# Substitutions in a minibinder against a MarR family regulator

The target is a DNA-binding transcriptional regulator of the MarR family, from Actinomycetes.

Target sequence: MATASAGRSETARTIAAGMRRYGAASARLEQVAADEAGLTLSTCEANFVHLLQLHGPLTAGLLGQLTEGTSSATTTGVIDRLENAGYVERTRSTTDRRKVIVSLRDERFESDDAIREQRLAGVLTEFDDAQLTVIADFLTRLADAESTAATPAGFTPPPS

Starting binder, 90 residues: MPRFRVVVNYFLIKDGELYRSSEVVEVDEEELRRLAEEVLRRYAGEDPEEIEESYRRVMEKIGRRGYAYLFAYREEDDITVVLSITKLPR

Predicted starting complex, target first:
């Protein structure tokens, strides 16, 4: 029992360390690619992009609220710059034309995903199909846990 | 027999405060269609033609890259619902 628990703890620490190193490497590669394209993002701009990658399309109001209540003027300015740089697109709600819906431009980020996948291709060949299935399941569950972390007190959606 | 993992995120801004709730489900394609249709009808007010087009676009993206998002917004109570849909390996 204690030995099995200690081994599981060591494995968990190894996973956490790998995640930290991968996160740092990935963020650095994103920065290098943006710098080479002349598209250096501020911290606030990067945060908005990450929220859109994590949750999908969001209203401008939600982007401001999810970044600790960023002001309406600041939110608009960040969205303007991201749109001008080709990272996002705006649409207006069909039911409330004052509501702006912000989405990542798929073509931009699908190309980046393909380049990332090419870089990882050699690593993927080191694992068999059963291992890859487990890895994919783990990463999917981890992303879900990270996307729901630090949620304020519960909210029950209205039924209608 | 494809399977999908769906994170259903609910966001409400009321009186300047953000409220959110999340739910994770695993579904087959038929269940995914029903979930998407219910969300679009209930939270976006889409009619059957709009729902069909929205779902078609979502499935096309899933087929191309393995994941997609489905967005719905209801003006009456300022609620946003976003499905994050990931196709699972066999």
């Amino acid at each position: 029992m204690a030995t099995a628990s200690a081994g599981r703890s060591e494995t968990a620490r190894t996973i956490a360390a790998g995640m930290r190193r991968y996160g740092a490497a990935s963020a650095r590669l994103e920065q290098v690619a943006a710098d080479e394209a002349g598209l250096t993002l501020s911290t606030c701009e990067a945060n908005f992009v990450h929220l859109l990658q994590l949750h999908g399309p969001l209203t401008a109001g939600l982007l401001g609220q999810l970044t600790e209540g960023t002001s309406s003027a600041t939110t608009t300015g960040v969205i303007d710059r991201l749109e001008n740089a080709g990272y996002v697109e705006r649409t207006r709600s069909t039911t409330d034309r004052r509501k702006v819906i912000v989405s990542l431009r798929d073509e931009r980020f699908e190309s980046d995903d393909a380049i990332r996948e090419q870089r990882l291709a050699g690593v993927l060949t080191e694992f068999d199909d059963a291992q890859l299935t487990v890895i994919a399941d783990f990463l999917t569950r981890l992303a879900d846990a990270e996307s729901t972390a630090a949620t304020p007190a519960g909210f029950t959606p209205p039924p209608s | 027999m494809p399977r999908f993992r769906v994170v259903v995120n609910y966001f409400l801004i009321k009186d300047g405060e953000l409220y959110r709730s999340s739910e994770v489900v695993e579904v087959d394609e038929e269940e995914l269609r029903r979930l998407a249709e219910e969300v679009l009808r209930r939270y976006a007010g889409e009619d059957p033609e709009e729902i069909e087009e929205s779902y078609r676009r979502v499935m096309e993206k899933i087929g191309r890259r393995g994941y997609a998002y489905l967005f719905a917004y209801r003006e009456e109570d300022d609620i946003t619902v976003v499905l994050s849909i990931t196709k699972l390996p066999r």

The site includes the target's Gln53 to Leu66 stretch, the region around Lys99, a helix bearing Asp144, and a proline-rich tail containing Phe155. The binder meets it mainly with four strands. All structures and binding outcomes here come from computational prediction rather than measurement. Each step modifies the current lead, the best design so far.

## Step 1: Arg5Lys, Ser22Asn, Tyr67His, Glu75Asp

Where does this variant land relative to the starting binder?

Prediction: Below it. Binder Arg5 forms a salt bridge with target Asp144, which lysine loses despite keeping the charge. Asn22 only grazes target Thr148, Asp75 remains near the like charge of target Asp96, and His67 makes no lasting contact. The missing bridge may contribute.

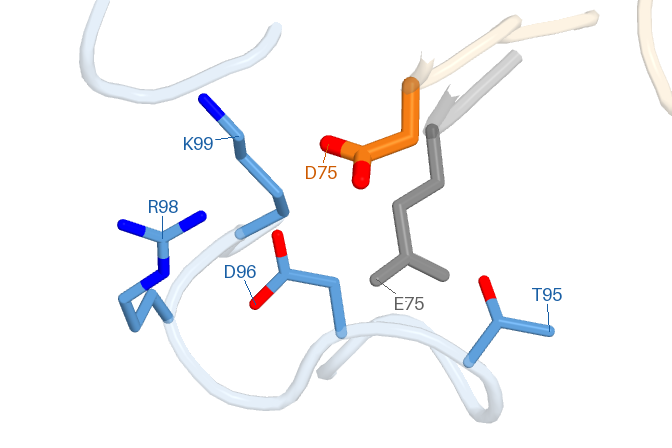
Glu75Asp near target Thr95, Asp96 and Lys99, with the old side chain gray, the new one orange and target residues blue. These views use one predicted model apiece and draw its polar contacts as dashes; some don't hold up in repeat predictions, and the text doesn't count them.

## Step 2: Phe11Val, Phe71Trp

What happens to affinity when Phe11Val and Phe71Trp are introduced?

Prediction: Affinity falls sharply. In the current lead, Phe11 lies against target Leu58, Leu62 and Leu66, and Phe71 against target Pro57 and Ile101. The variant cannot be placed reliably. Valine may underfill one hydrophobic patch, or tryptophan crowd the other.

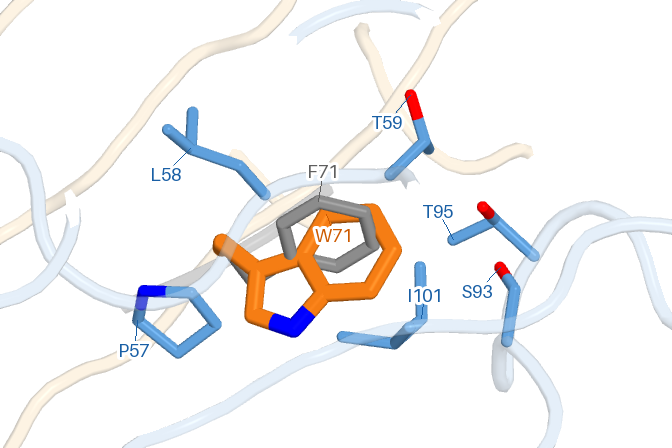
Phe71Trp beside target Pro57, Leu58 and Ile101.

## Step 3: Phe11Leu, Leu18His, Arg64Ala, Tyr73Ser

Should this variant take priority among binders to make?

Prediction: No, expected binding drops steeply, with no dependable pose. The substitutions replace Phe11 and Leu18, both touching target Leu66, along with Arg64, paired with target Glu110, and Tyr73, resting on target Lys99. Reduced hydrophobic coverage is one plausible cause.

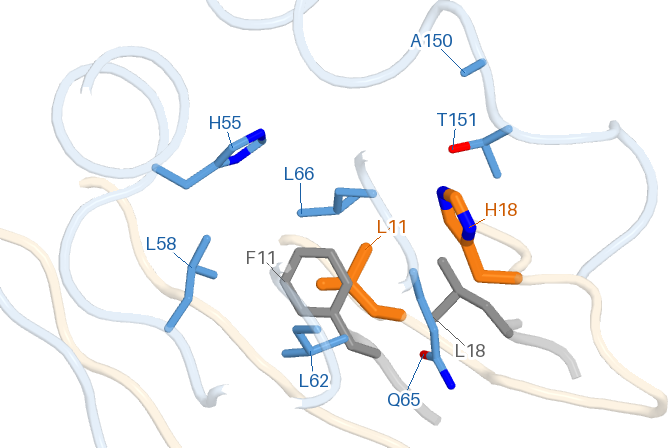
Phe11Leu and Leu18His near target Leu58, Leu62, Gln65 and Leu66.

## Step 4: Ser21Asn, Tyr69His

Is this variant a poorer binder than the current lead?

Prediction: No, it is a better one, and both substitutions carry forward. Binder Tyr69 hydrogen-bonds to the backbone of target Gln53; the smaller His69 bonds to that of target His55 as well. Asn21 preserves serine's bond to the backbone of target Phe155. A closer polar fit may help, though neither substitution is tested alone.

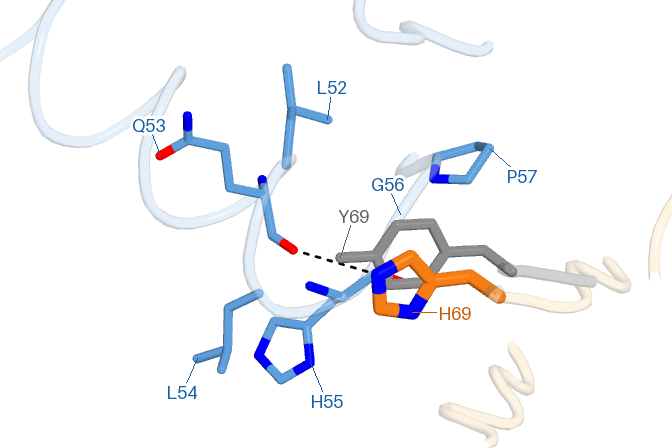
Tyr69His beside target Gln53, His55, Gly56 and Pro57.

## Step 5: Phe11Arg, Leu18Arg

Do Phe11Arg and Leu18Arg leave binding unchanged?

Prediction: No, binding goes far down, and no reliable complex emerges. Binder Phe11 and Leu18 together cover target His55, Leu62, Gln65 and Leu66. Burying positive charges against this largely nonpolar surface is probably costly.

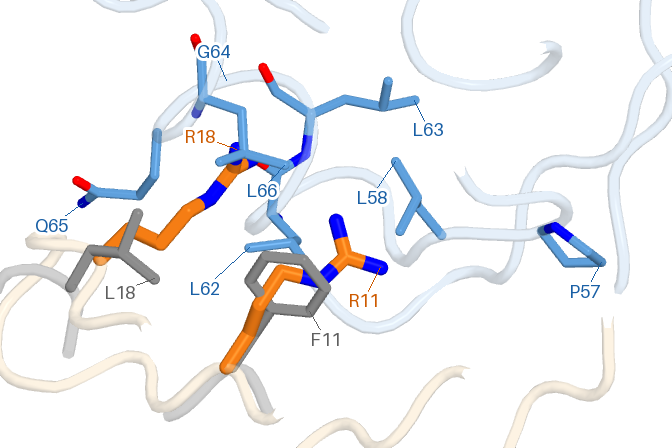
Leu18Arg and Phe11Arg, overlaid on the earlier design's pose, near target Leu62, Gln65 and Leu66.

## Step 6: Arg5Glu, Leu18Ala, Tyr19His, Arg90Leu

How does binding shift, if at all, with these substitutions?

Prediction: It shifts far downward, leaving the pose uncertain. Glu5 could repel target Asp144, which arginine attracts. Ala18 and His19 offer less surface to target Leu66 and Phe155, respectively. Binder Arg90 only brushes target Thr133, so its replacement seems a less likely cause.

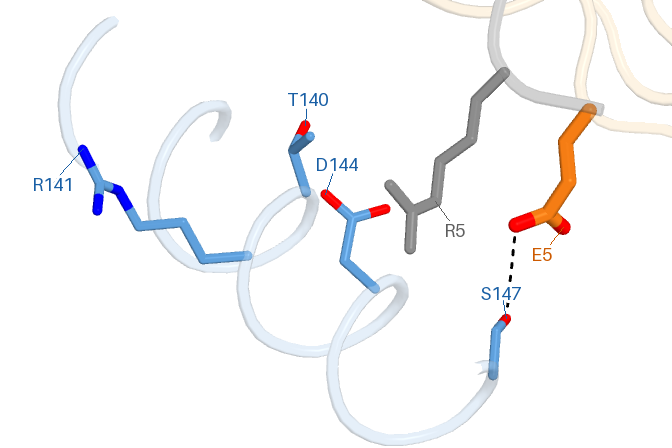
Arg5Glu near target Thr140, Arg141 and Asp144.

## Step 7: Tyr19Gln, Arg20Pro, Glu75Ile, Ile79Val

Where does this variant stand against the current lead?

Prediction: Far below it. Pro20 loses arginine's hydrogen bonds to the backbone of target Ser147 and Ala150, and proline generally suits strands poorly. Ile75 gives up bonds to target Ser93, Thr95 and Lys99, while Gln19 and Val79 scarcely reach the target's tail. These losses may add up.

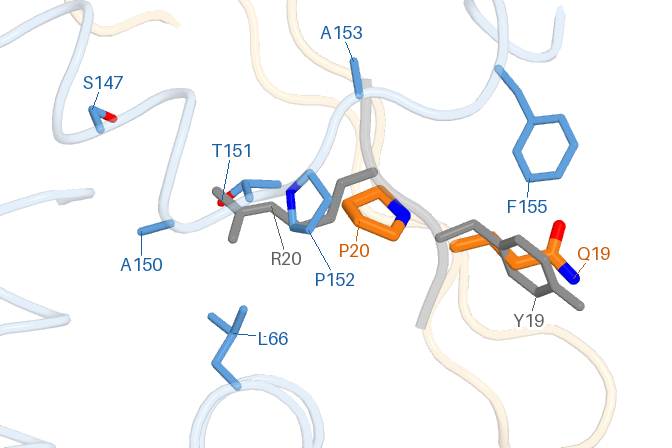
Arg20Pro and Tyr19Gln near target Ser147, Ala150 and Phe155.

## Step 8: Arg5Tyr, Val7Ala, His69Thr, Glu75Leu

What do these substitutions do to affinity?

Prediction: Affinity falls greatly. The current lead meets target Asp144 through Arg5 and Val7, the backbone of target Gln53 and His55 through His69, and target Ser93 and Thr95 through Glu75. Disrupted polar pairing could be responsible, but the variant has no trustworthy pose to inspect.

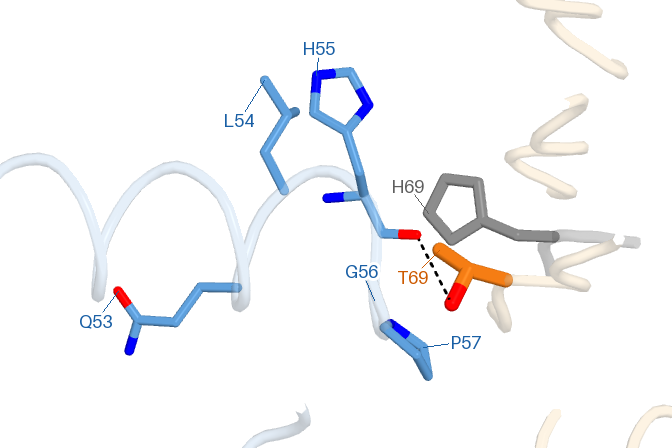
His69Thr beside target Gln53, His55 and Gly56.

## Step 9: Leu12Met, Ile13Leu

Do Leu12Met and Ile13Leu deserve priority?

Prediction: Not particularly; modelled binding is about the same, and the current lead stays. Met12 touches target Phe155 as leucine does. Leu13 keeps target Leu62 and Gln65 and adds Gly61. Both positions appear to tolerate a similar hydrophobic side chain.

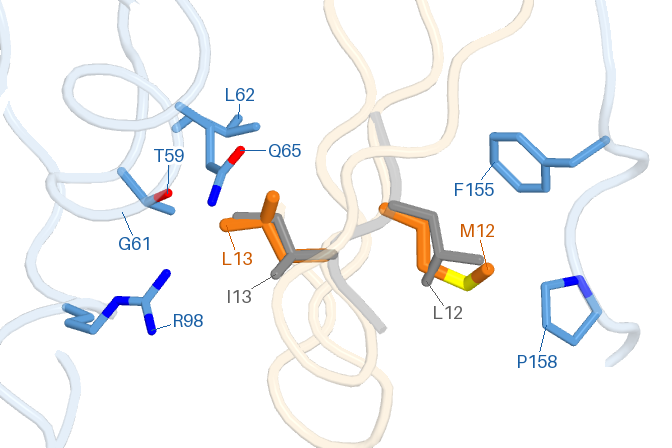
Ile13Leu and Leu12Met near target Gly61, Leu62, Gln65 and Phe155.

## Step 10: Asn21Ile, Lys61Asn

Do Asn21Ile and Lys61Asn make a poorer binder?

Prediction: Yes, a poorer one. Ile21 touches more of the target's tail, but its side chain cannot hydrogen-bond to the Phe155 backbone. Asn61 loses lysine's salt bridge with target Asp106. Either loss could outweigh the added packing.

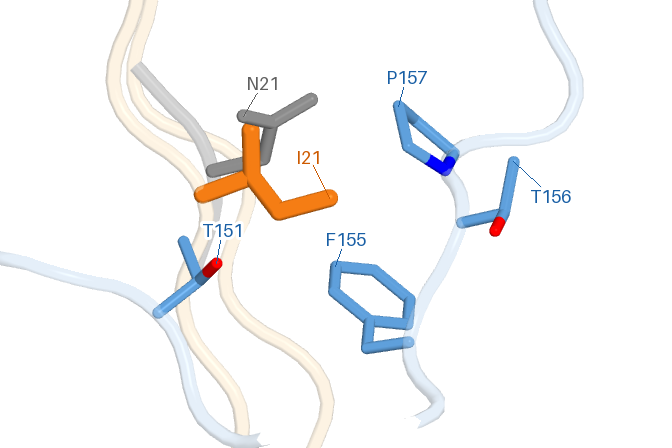
Asn21Ile beside target Thr151, Phe155, Thr156 and Pro157.

## Step 11: Asn21Ile, Ser84Phe

Is binding unchanged when Asn21Ile comes with Ser84Phe?

Prediction: No, binding goes down. Ile21 again trades its hydrogen bond for packing. Ser84 lightly touches target Leu54 and His55, whereas Phe84 finds no stable partner, and binder Arg65 loses its bridge to target Asp106. The repeated decline casts suspicion on isoleucine without isolating it.

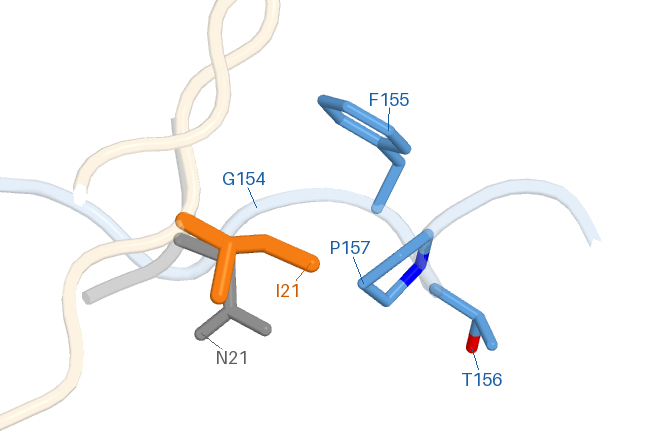
Asn21Ile beside target Gly154, Phe155, Thr156 and Pro157.

## Step 12: Arg42Lys, Ile79Val

Which way, if any, does binding shift with this pair?

Prediction: It hardly shifts, and neither substitution is kept. Lys42 largely withdraws from target Pro159 and Ser160, while Val79 keeps target Pro158 but loses Phe155. New hydrogen bonds from binder Asn9 and Arg74 to the target's backbone may compensate.

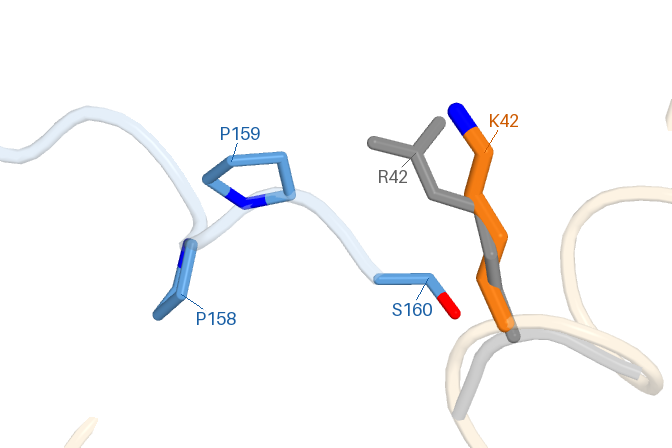
Arg42Lys near target Pro158, Pro159 and Ser160.

## Step 13: Tyr19Phe, Arg20Phe

Where do Tyr19Phe and Arg20Phe place the binder relative to the current lead?

Prediction: Far below it. Phe19 still rests on target Phe155. Phe20 loses arginine's bonds to the backbone of target Ser147 and Ala150, although its own backbone bonds to target Gly154. Position 20 seems the likelier cause, but contacts also change elsewhere: binder His69 loses its bond to target Gln53.

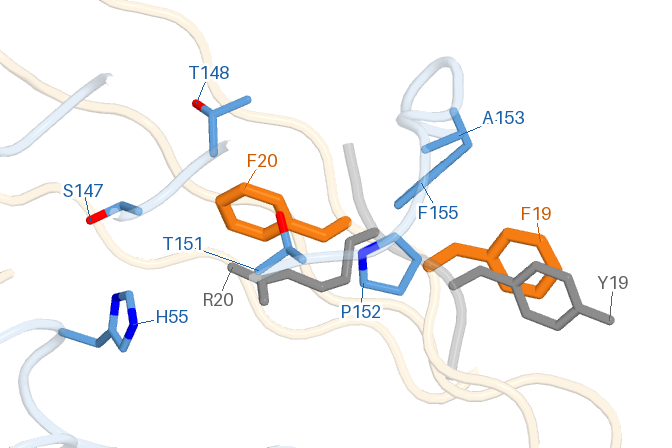
Arg20Phe and Tyr19Phe near target Ser147, Thr148, Thr151 and Phe155.

## Step 14: Val24Ile, Val58Ala, Phe71Met, Val82Thr

How does affinity respond to these substitutions?

Prediction: Affinity rises, and this variant becomes the current lead. Flexible Met71 keeps phenylalanine's contacts with target Pro57 and Ile101 and adds Leu58. Ile24 settles against target Asp144 and Thr148, where valine only grazes Asp144. Thr82 loosens contact with target His55, and binder position 58 has no steady partner before or after. Binder Asn9 and Ser84 gain bonds to the target's backbone. Improved fit at 24 and 71 is plausible, but the gain belongs to the whole set.

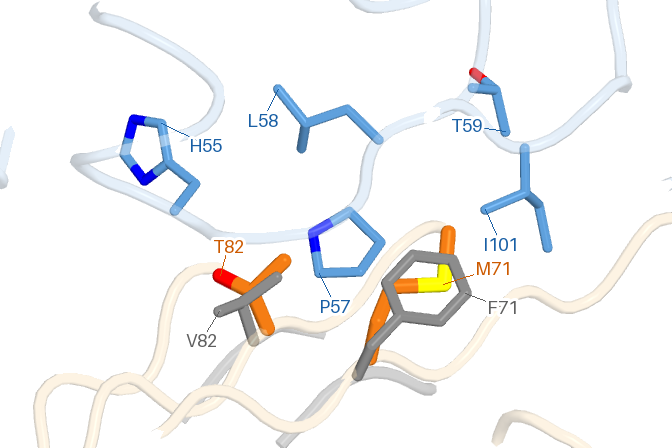
Phe71Met and Val82Thr near target His55, Pro57, Leu58 and Ile101.

## Step 15: Phe11Met, Arg42Tyr

Should Phe11Met with Arg42Tyr be prioritized?

Prediction: No, computed binding falls. Binder Phe11 spans target His55, Leu62 and Leu66, but methionine retains only Leu62. Tyr42 touches target Ser160 just as arginine does, so the loss of the broad ring at 11 is the likelier explanation.

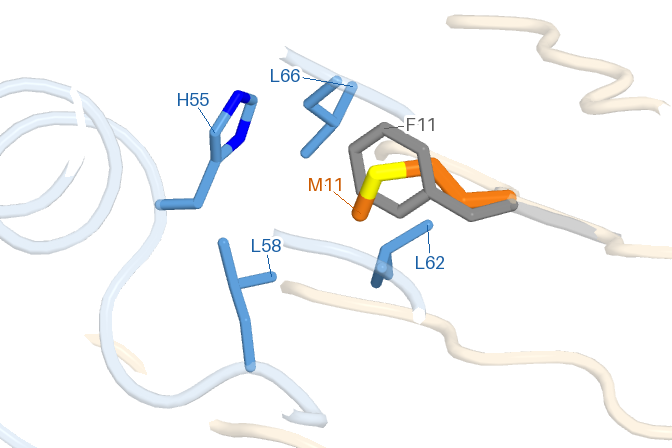
Phe11Met beside target His55, Leu62 and Leu66.

## Step 16: Arg5Lys, Ile13His, Ser22Thr, His69Gln

Does this variant bind more poorly than the current lead?

Prediction: Yes, much more poorly. His13 loses isoleucine's hydrophobic contact with target Leu62, and binder Gly16 loses its bond to target Gln65. Yet Lys5 keeps the bridge to target Asp144, Gln69 preserves histidine's contacts, and Thr22 trades target Thr148 for a bond to Thr151. The contacts only partly explain so large a drop.

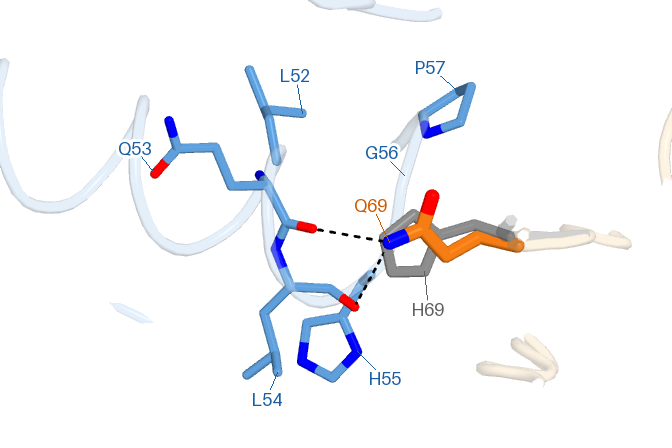
His69Gln beside target Gln53, His55 and Gly56.

## Step 17: Lys61Arg, His69Asn

Do Lys61Arg and His69Asn leave binding as it is?

Prediction: Yes, essentially unchanged, so the current lead remains. Arg61 preserves the salt bridge with target Asp106. Asn69 stays against target His55 and Gly56 but loses the bond to Gln53. That bond appears dispensable here, perhaps offset by a new one from binder Tyr67 to the backbone of target Leu54.

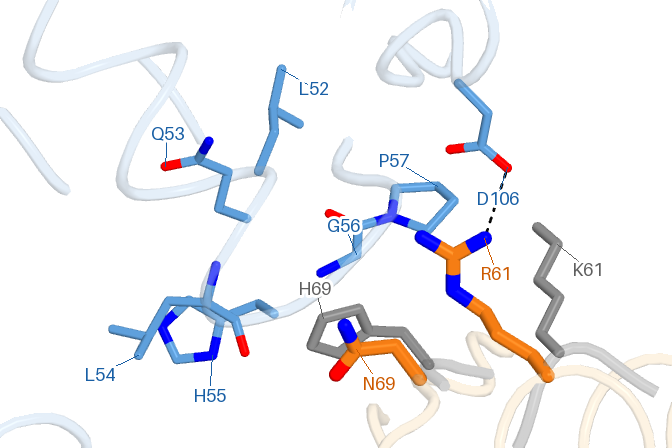
His69Asn and Lys61Arg near target Gln53, His55, Gly56 and Asp106.

## Step 18: Gly16Thr, Arg20Leu, Lys61Arg, Arg74Trp

How, if at all, do these substitutions shift binding?

Prediction: It shifts downward. Thr16 loses glycine's backbone bond to target Gln65, possibly because threonine restricts the loop's shape. Leu20 keeps contact with target Ala149, Arg61 keeps its bridge to target Asp106, and Trp74 gives up only a glancing touch on target Pro158.

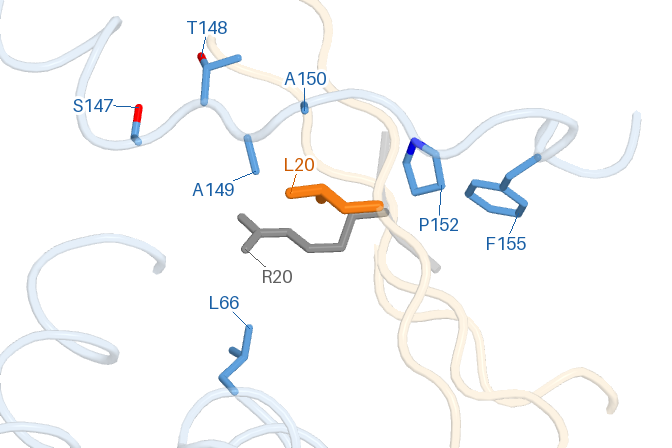
Arg20Leu near target Ser147, Ala149 and Ala150.

## The resulting design

The best design comes from step 14 and is predicted to be far better than the start, with a confidently modelled interface. It carries Ser21Asn, Val24Ile, Val58Ala, Tyr69His, Phe71Met and Val82Thr.

Final sequence: MPRFRVVVNYFLIKDGELYRNSEIVEVDEEELRRLAEEVLRRYAGEDPEEIEESYRRAMEKIGRRGYAHLMAYREEDDITVTLSITKLPR

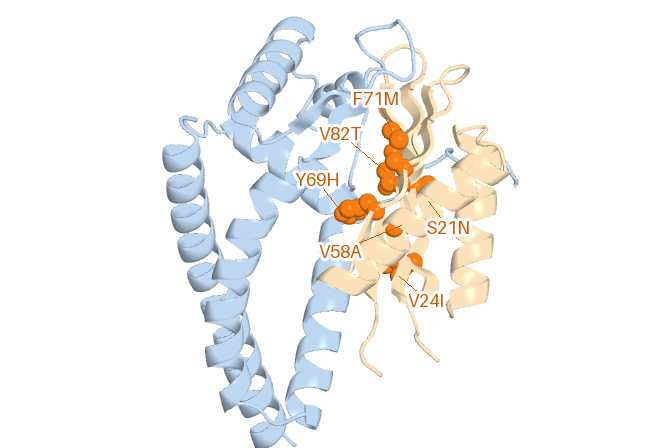
The final complex, with the target pale blue, the binder pale orange and side chains that differ from the start as orange spheres.

## What this target wants from a binder

Because substitutions always come in groups, preferences at single positions are inferences. The predictions favor hydrophobic cover over target Leu62 and Leu66: phenylalanine at binder position 11, leucine at 18, and isoleucine or leucine at 13. They also favor the set that puts Met71 against target Pro57, Leu58 and Ile101, and Ile24 against target Asp144 and Thr148. Binder Tyr10, Leu12 and Tyr19 supply packing around target Phe155.

Among polar contacts, the favored binder has Arg5 opposite target Asp144, a positive residue at 61 opposite target Asp106, and Glu75 near target Lys99. It has histidine or asparagine at 69 and Arg20 and Asn21 along the target's tail, and it keeps Gly16 in its loop.

The predictions disfavor designs that shrink or charge positions 11 and 18, put proline or a hydrophobic residue at 20 or isoleucine at 21, or replace Arg5 or Glu75.